# A nanobody against an Actinomyces helix-turn-helix protein

The target was an HTH cro/C1-type domain-containing protein from Actinomyces, possibly a single domain of it.

Target sequence: MSEGDGAVRSGEFKTWRERLGLTISTMAALLGVSETTVKAWDKGRHRIPVGAAEEVELLRAYTRRCVDAVVDAATQAETPMVLVWHLTEEMPPGPARTLGATWWRAVAAAAQERVSGIAIGYAAELDEVTGSRDRTLSEAIGPSVLPPPK

Starting nanobody, numbered sequentially along its chain: QVQLVESGGGLAKPGGSLRLSCVATGTIFRIYAMGWYRQAPGKDRELVAEITSGGSTNYADSVKGRFTISRDDAKNAVYLQMSDLKSEDTAVYYCNIKRGLRGLEDILYTDYWGQGTRVTVSS

The two are predicted to dock like this:
């Protein structure tokens, strides 16, 4: 066990990066390292620094709180819907956009596992459920429900 | 593990000077902000001075013009030069560092705290 040196094995790092829906590019940007460095960590070529491991734990804890917020909103909704995006640049500005579209879709999926009635869709798909874009934007759960990290 | 080693506290006379030092040891990946807080007996801990990785500083009003914060990134160190000391500066001074995720530093960060160094200004 190498817990004293790095706190996170490469297999755990890769597992949690993928579970969080964080791309190599996004993880590199968040940690302030190169994509080559993240790839090396994924493959077990380099030891993950303790500081990087601690930042991954911050991301895991925040993501859990975000899933809780989506679940809370969904349980209060008559017809729970979560609006997701294909591309990060399509997302509204905010912390969720910084984490990326794949991260937000992972949050939506985790919430759906807890509230089976949640519909997840792109705007055009949810428009078919609500009847209009205006209703989709007002009724669907989006990143505006997310907690501040504090 | 990250550990903060503080030094430079002690007894000073009014009008005197002290220099506090704090060195972070252990594996430190990236530091967003470094600073000093203080806590007088029976009072809440308050910010004294903070300096970000970009060099921006923030001082409590009560110490502006008397205290100067600086950092040495090569040593992962932060310093507080305290001048024109007053009895109200008597407190335990705590070193603080913050690590944050790039682009999200104001919402996703970890605080590390020192054990504190006592400063007493006798009147």

The site on the target combined helical residues, including Leu30, Glu54, Glu55, Leu58, Leu59 and Tyr62, with loop residues such as Pro149 and Lys150. All structures and binding outcomes here were predictions, with no measurements behind them.

## Round 1: Leu101Pro

Leu101Pro in the binder's CDR3 loop favored predicted binding and was kept. The starting nanobody had no reliable placement, whereas Pro101 rested against target Leu30, Glu55 and Leu59. Its compact ring may have fitted this surface while restraining the loop.

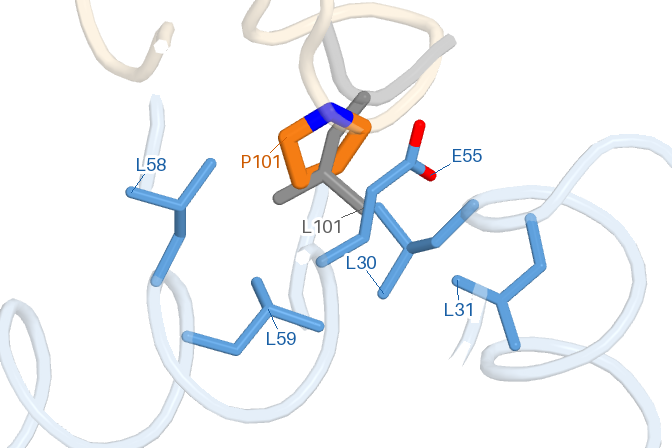
Leu101Pro, with the old side chain gray, the new one orange, and target residues including Leu30, Glu55 and Leu59 blue. Dashes in these pictures mark polar contacts in a single prediction; the text counts only contacts that most of the models share.

## Round 2: Pro101Phe

The binder bearing Pro101Phe was predicted to stick far worse than the best design so far. Proline's packing gave way to an uncertain placement, as with leucine, suggesting that a larger hydrophobic group could not replace its shape. Pro101 stayed.

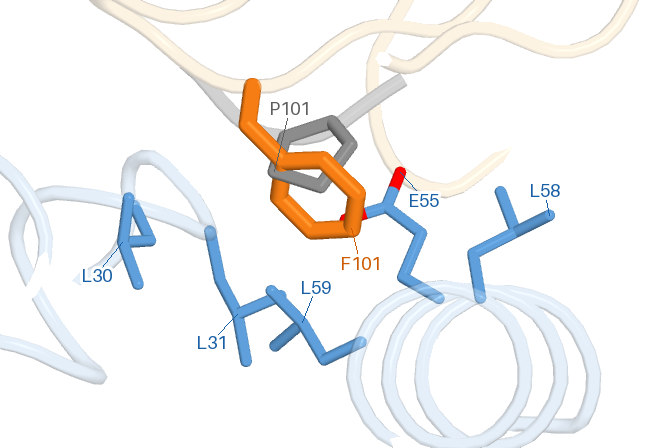
Pro101Phe beside target Leu30, Glu55 and Leu59.

## Round 3: Ile107Leu

Ile107Leu seemed to leave computed affinity about where it was, and was not adopted. Both isomers lay against target Tyr62, Pro95 and Pro149, whose rings apparently accepted either branching pattern.

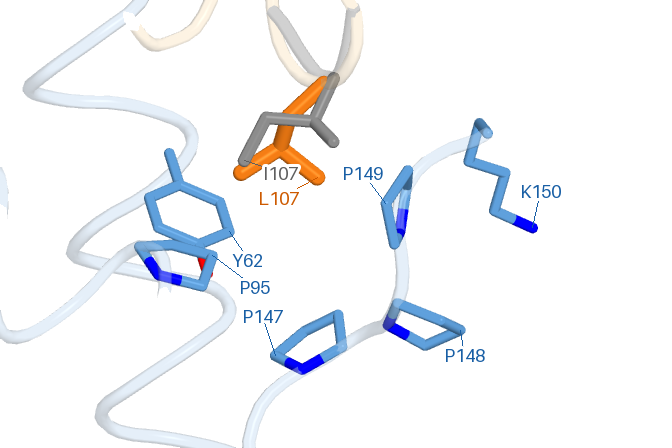
Ile107Leu near target Tyr62, Pro95 and Pro149.

## Round 4: Thr27Ser, Arg99Tyr, Leu108Tyr, Tyr112Ile

When Thr27Ser, Arg99Tyr, Leu108Tyr and Tyr112Ile were introduced, the predicted verdict was severe impairment, and all were dropped. Binder Arg99 had formed salt bridges with target Glu54 and Glu55 and a hydrogen bond to the Gly51 backbone. Binder Thr27 had grazed target Val50, Leu108 had met Tyr62, and Tyr112 had hydrogen-bonded to Glu54. No dependable complex remained. Losing the positive charge was a plausible cause, but was not isolated.

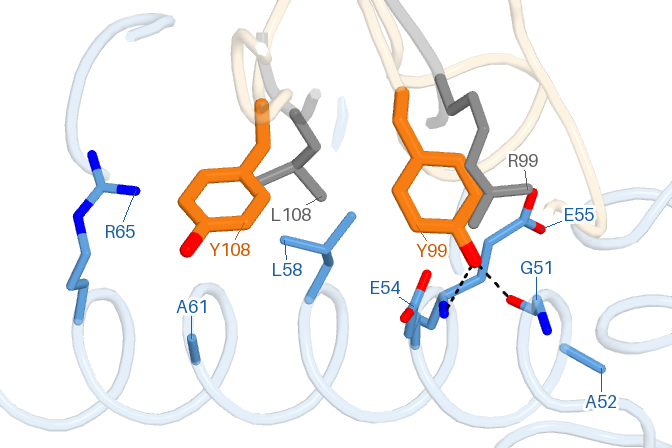
Arg99Tyr and Leu108Tyr with target Gly51, Glu54, Glu55 and Leu58.

## Round 5: Arg102Ile

With Arg102Ile, modelled affinity was roughly retained, and arginine stayed. Isoleucine lost contact with target Gly32 but kept both the packing and the backbone-to-backbone hydrogen bond with target Leu30. That bond needed no particular side chain, which probably explained the tolerance.

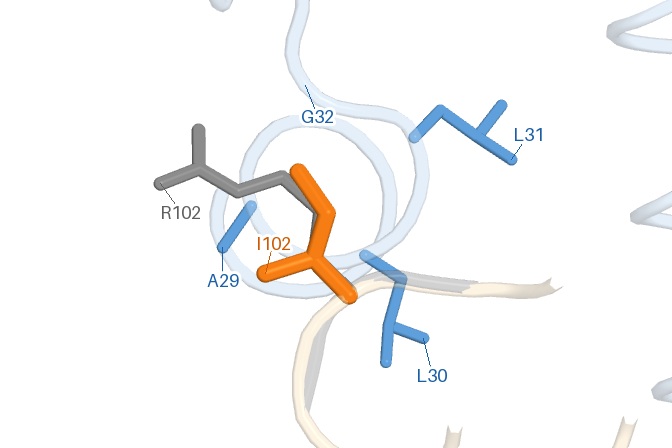
Arg102Ile alongside target Ala29 through Gly32.

## Round 6: Arg30Lys, Ile107Leu, Tyr109Thr, Thr110Ile

Together, Arg30Lys, Ile107Leu, Tyr109Thr and Thr110Ile favored predicted binding and were carried forward. Binder Ile110 packed against target Glu54 and Leu58, where threonine had only brushed Leu58, and binder Leu108 reached target Leu59. Binder Lys30 preserved a salt bridge to target Glu55 and traded a hydrogen bond to the Leu31 backbone for packing. Contacts at binder positions 107 and 109 held, while Tyr112 lost its bond to target Glu54. The added nonpolar contact may have helped, though no single change could be credited.

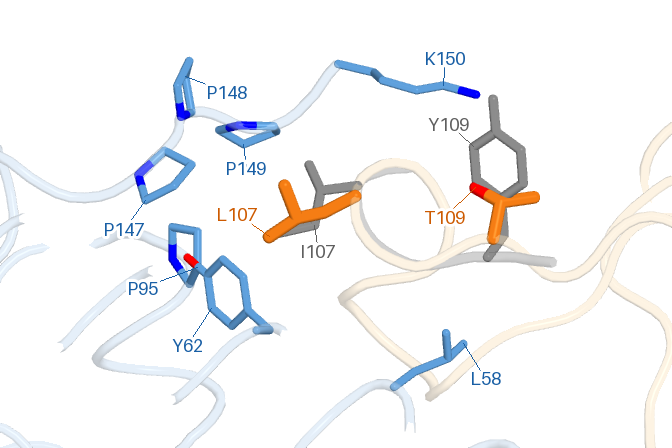
Ile107Leu and Tyr109Thr with target Leu58, Tyr62, Pro149 and Lys150.

## Round 7: Ala33Glu

The binder bearing Ala33Glu in CDR1 was expected to stick worse than the best design so far, and was set aside. Neither side chain touched the target steadily, so the effect was presumably indirect. Binder Lys30 lost its contacts with target Leu31 and Glu55, while binder Tyr112 regained its bond to Glu54.

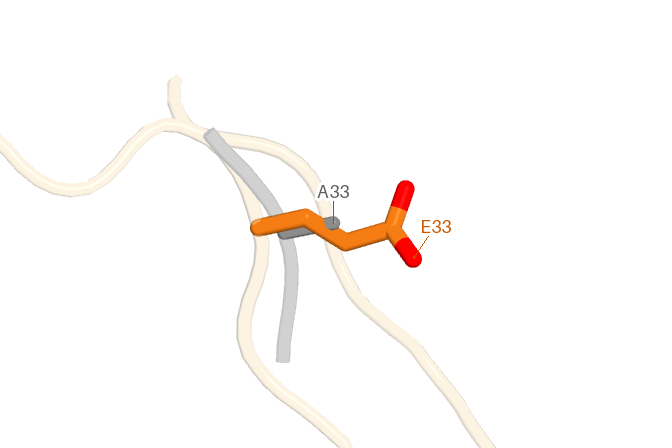
Ala33Glu, with no target residue close enough to draw.

## Round 8: Lys30Arg, Gly100Val, Pro101Glu, Leu108Ile

Lys30Arg, Gly100Val, Pro101Glu and Leu108Ile left computed affinity far lower and were discarded. The binder could no longer be placed reliably. Its Gly100 and Pro101 had both adjoined target Glu55, so crowding by valine or repulsion of the new glutamate was possible. Its Leu108 packing against target Leu58, Leu59 and Tyr62 may also have suffered.

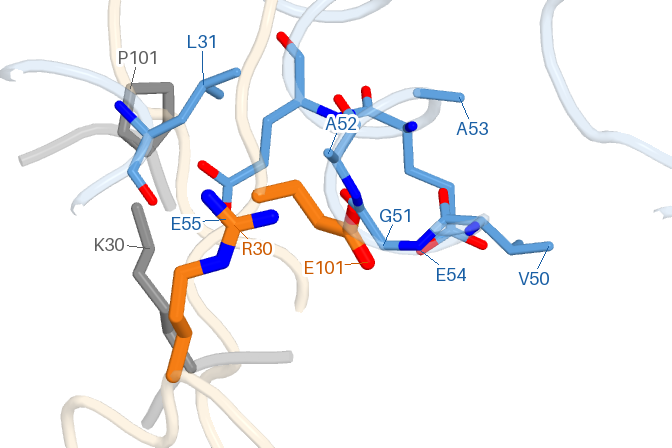
Lys30Arg and Pro101Glu laid onto the earlier pose, near target Leu31, Glu54 and Glu55.

## Round 9: Arg99Phe, Leu107Ile, Ile110Met

With Arg99Phe, Leu107Ile and Ile110Met introduced, the predicted verdict was impairment, and none was kept. Phenylalanine lay against target Gly51, Glu54 and Glu55 but lacked arginine's salt bridges and hydrogen bond, a likely cost on an acidic patch. Binder positions 107 and 110 kept their partners, and Leu108 lost target Leu59. New hydrogen bonds from binder Gly100 and Tyr112 to the target glutamates apparently did not compensate.

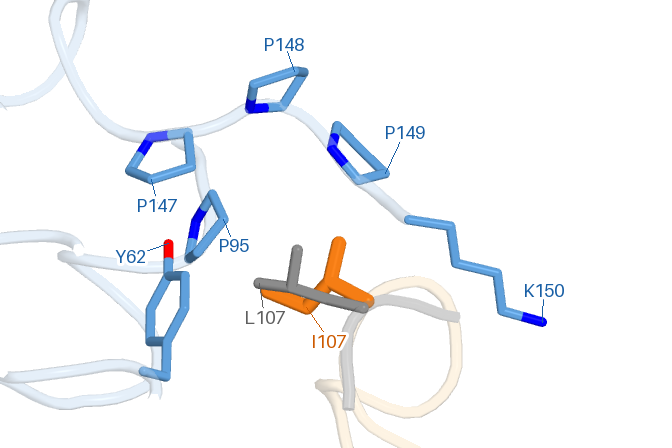
Leu107Ile near target Tyr62, Pro95 and Pro149.

## Round 10: Phe29Tyr, Gly100Leu, Pro101Tyr

After Phe29Tyr, Gly100Leu and Pro101Tyr, modelled affinity was greatly diminished, and the set was dropped. Binder Phe29 had nestled among target Leu31, Val33, Pro49, Gly51, Ala52 and Glu55, but the variant had no convincing placement. A hydroxyl may have suited that largely nonpolar patch poorly, and bulk at binder positions 100 and 101 may have distorted the loop.

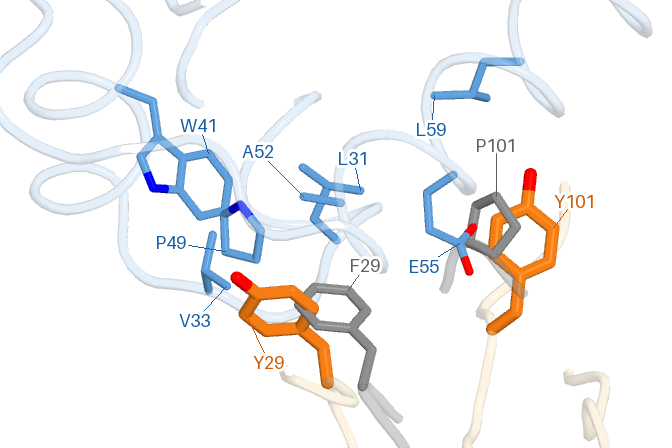
Phe29Tyr and Pro101Tyr with target Leu31, Val33, Trp41 and Glu55.

## Round 11: Pro101Ser, Leu104Phe, Asp106Glu

Pro101Ser, Leu104Phe and Asp106Glu strongly disfavored predicted binding and were rejected. Binder Leu104 had sat among target Leu30, Pro95, Thr98 and Leu99, while binder Asp106 had skimmed target Lys150. No trustworthy arrangement emerged, perhaps because proline's restraint was gone or phenylalanine overfilled leucine's space.

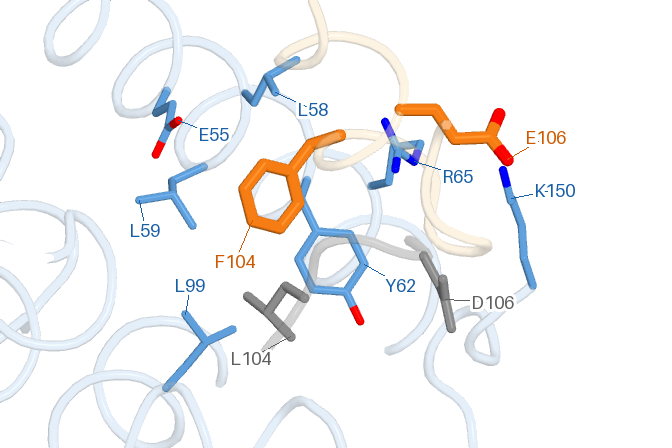
Leu104Phe and Asp106Glu laid onto the earlier pose, with target Leu59, Tyr62, Leu99 and Lys150.

## Round 12: Ile110Val

The binder bearing Ile110Val was predicted to stick worse, so isoleucine stayed. One carbon shorter, valine still met target Leu58 but no longer Glu54, which again accepted a hydrogen bond from binder Tyr112. Isoleucine's fuller packing appeared to be worth more than that bond.

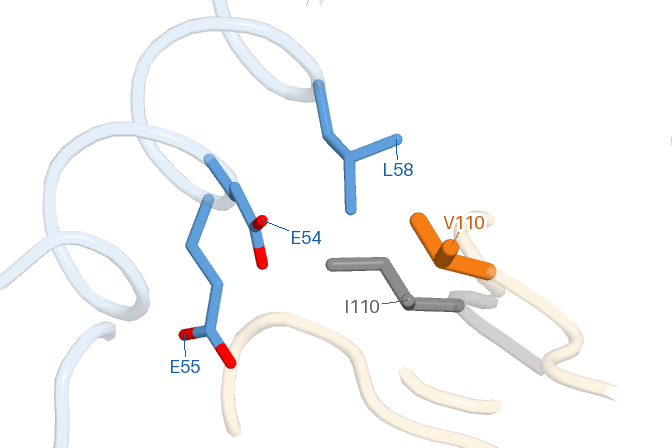
Ile110Val beside target Glu54, Glu55 and Leu58.

## Round 13: Gly100Ser, Leu108Ile, Ile110Leu

Gly100Ser, Leu108Ile and Ile110Leu left computed affinity much lower and were not retained. All three positions kept their target partners, although binder Leu107 parted from target Tyr62. The contacts did not readily explain so large a decline.

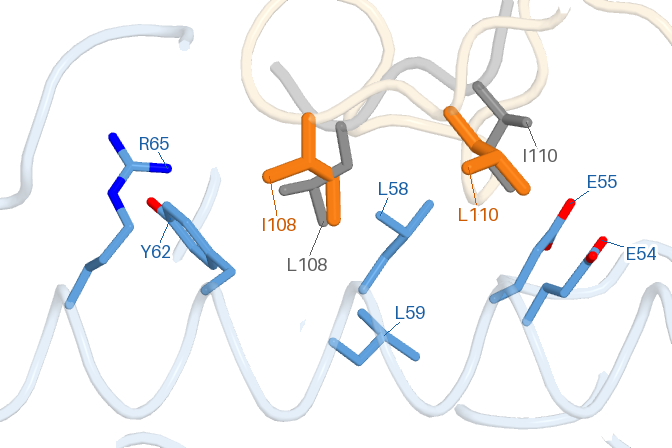
Leu108Ile and Ile110Leu with target Glu54, Leu58, Leu59 and Tyr62.

## Round 14: Asp106His

For Asp106His, the predicted verdict was essentially no change, and aspartate stayed. A glancing contact moved from target Lys150 to Pro149, and binder Leu108 lost target Leu59. The negative charge at binder position 106 seemed dispensable.

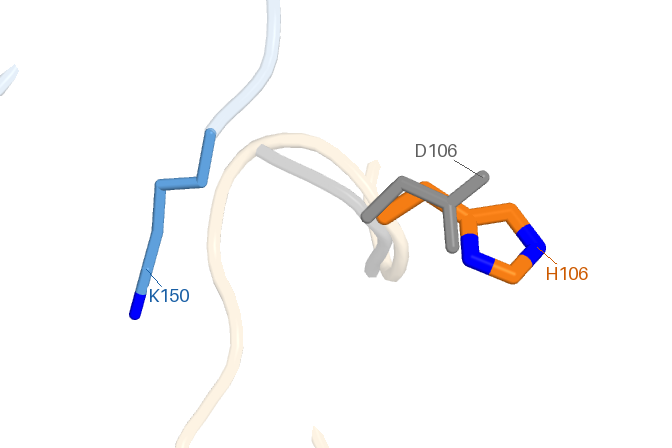
Asp106His beside target Lys150.

## Round 15: Arg102Pro, Leu108Glu, Thr109Tyr

With Arg102Pro, Leu108Glu and Thr109Tyr, modelled affinity fell sharply, and the changes were dropped. No reliable complex was found. Proline lacked the backbone NH that may have served the bond to target Leu30, and glutamate put a charge where leucine had met target Leu58, Leu59 and Tyr62. Either could have been responsible.

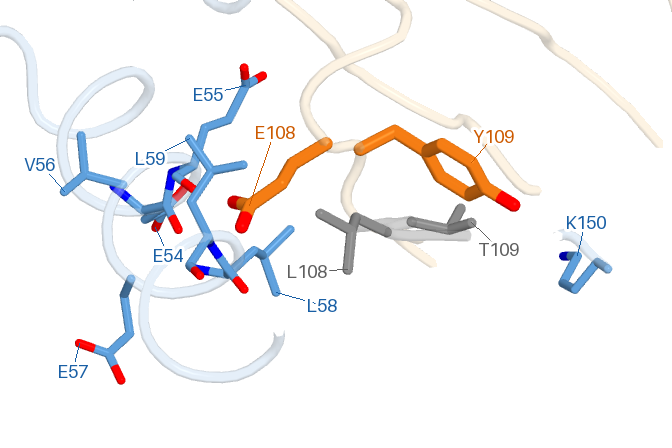
Leu108Glu and Thr109Tyr laid onto the earlier pose, near target Glu55, Leu58 and Leu59.

## Round 16: Arg99Glu, Ile110Leu, Tyr112Asn

Arg99Glu, Ile110Leu and Tyr112Asn heavily disfavored predicted binding and were discarded. The binder's placement became uncertain. Reversing the charge probably turned attraction to target Glu54 and Glu55 into repulsion, though altered packing at binder position 110 could have contributed. Binder Tyr112 had only grazed target Glu54.

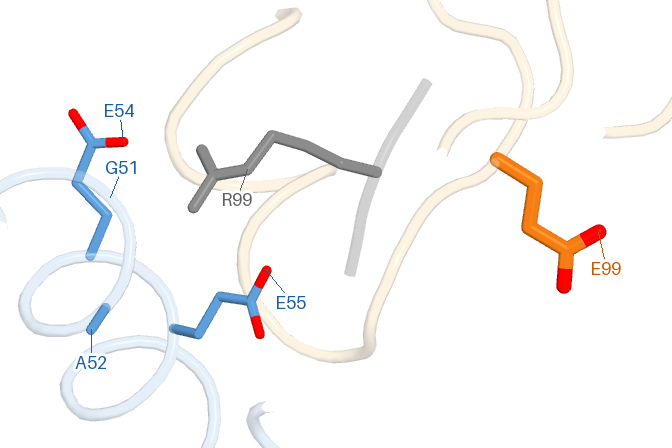
Arg99Glu laid onto the earlier pose, near target Gly51, Glu54 and Glu55.

## Round 17: Ile31Pro, Tyr32Arg, Ala33Glu

The binder bearing Ile31Pro, Tyr32Arg and Ala33Glu was predicted to stick better than the best design so far, and replaced it. None of these CDR1 positions touched the target steadily before or after, suggesting an effect on loop shape. Binder Gly100 gained a backbone hydrogen bond to target Glu55, and Asp106 settled against target Pro149. Binder Lys30 lost target Leu31 and Glu55, and Leu108 lost target Leu59. Since Ala33Glu alone had been unfavorable, its new neighbors apparently altered or outweighed its effect.

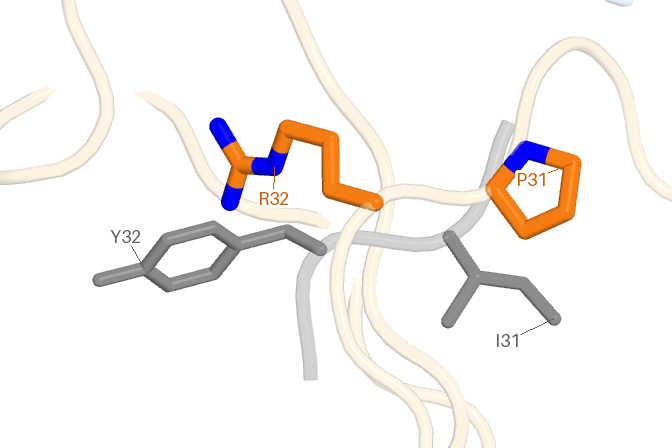
Ile31Pro and Tyr32Arg, with no target residue close enough to draw.

## What the target wanted from a binder

The round 17 design was the best overall, with predicted binding far better than at the start, although its interface was modelled with only moderate confidence. It carried Arg30Lys, Ile31Pro, Tyr32Arg, Ala33Glu, Leu101Pro, Ile107Leu, Tyr109Thr and Thr110Ile.

Final sequence: QVQLVESGGGLAKPGGSLRLSCVATGTIFKPREMGWYRQAPGKDRELVAEITSGGSTNYADSVKGRFTISRDDAKNAVYLQMSDLKSEDTAVYYCNIKRGPRGLEDLLTIDYWGQGTRVTVSS

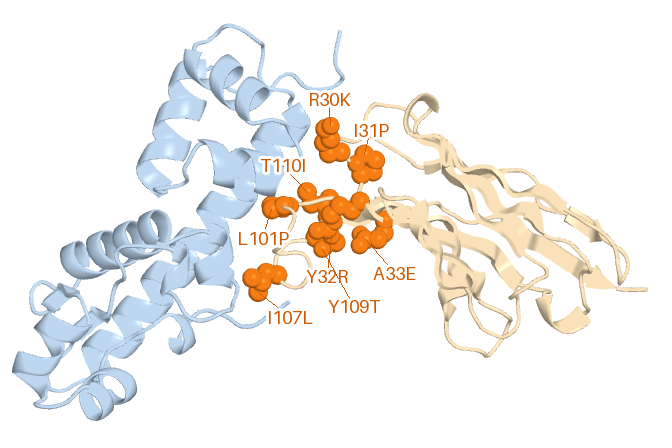
The final complex, with the target pale blue, the binder pale orange, and side chains differing from the start as orange spheres.

The predictions favored an interface carried by CDR3, with Phe29 of CDR1 against target Leu31, Val33, Trp41 and Pro49. They favored a positive arginine at binder position 99 facing target Glu54 and Glu55, then a compact Gly100 and Pro101. Binder positions 102 and 106 each tolerated a different side chain, and in the final model their backbones bonded to target Leu30 and Lys150, respectively.

Aliphatic binder residues completed the modelled interface: Leu104 by target Leu30 and Leu99, leucine or isoleucine at 107 by Tyr62, Pro95 and Pro149, and Leu108 and Ile110 over Leu58.

The predictions argued most directly against leucine or phenylalanine at binder position 101, valine at 110, and Ala33Glu on its own. Less certainly, because these changes came in groups, they disfavored removing the positive charge at 99, enlarging Phe29, Gly100 or Leu104, placing proline at 102, and replacing Leu108.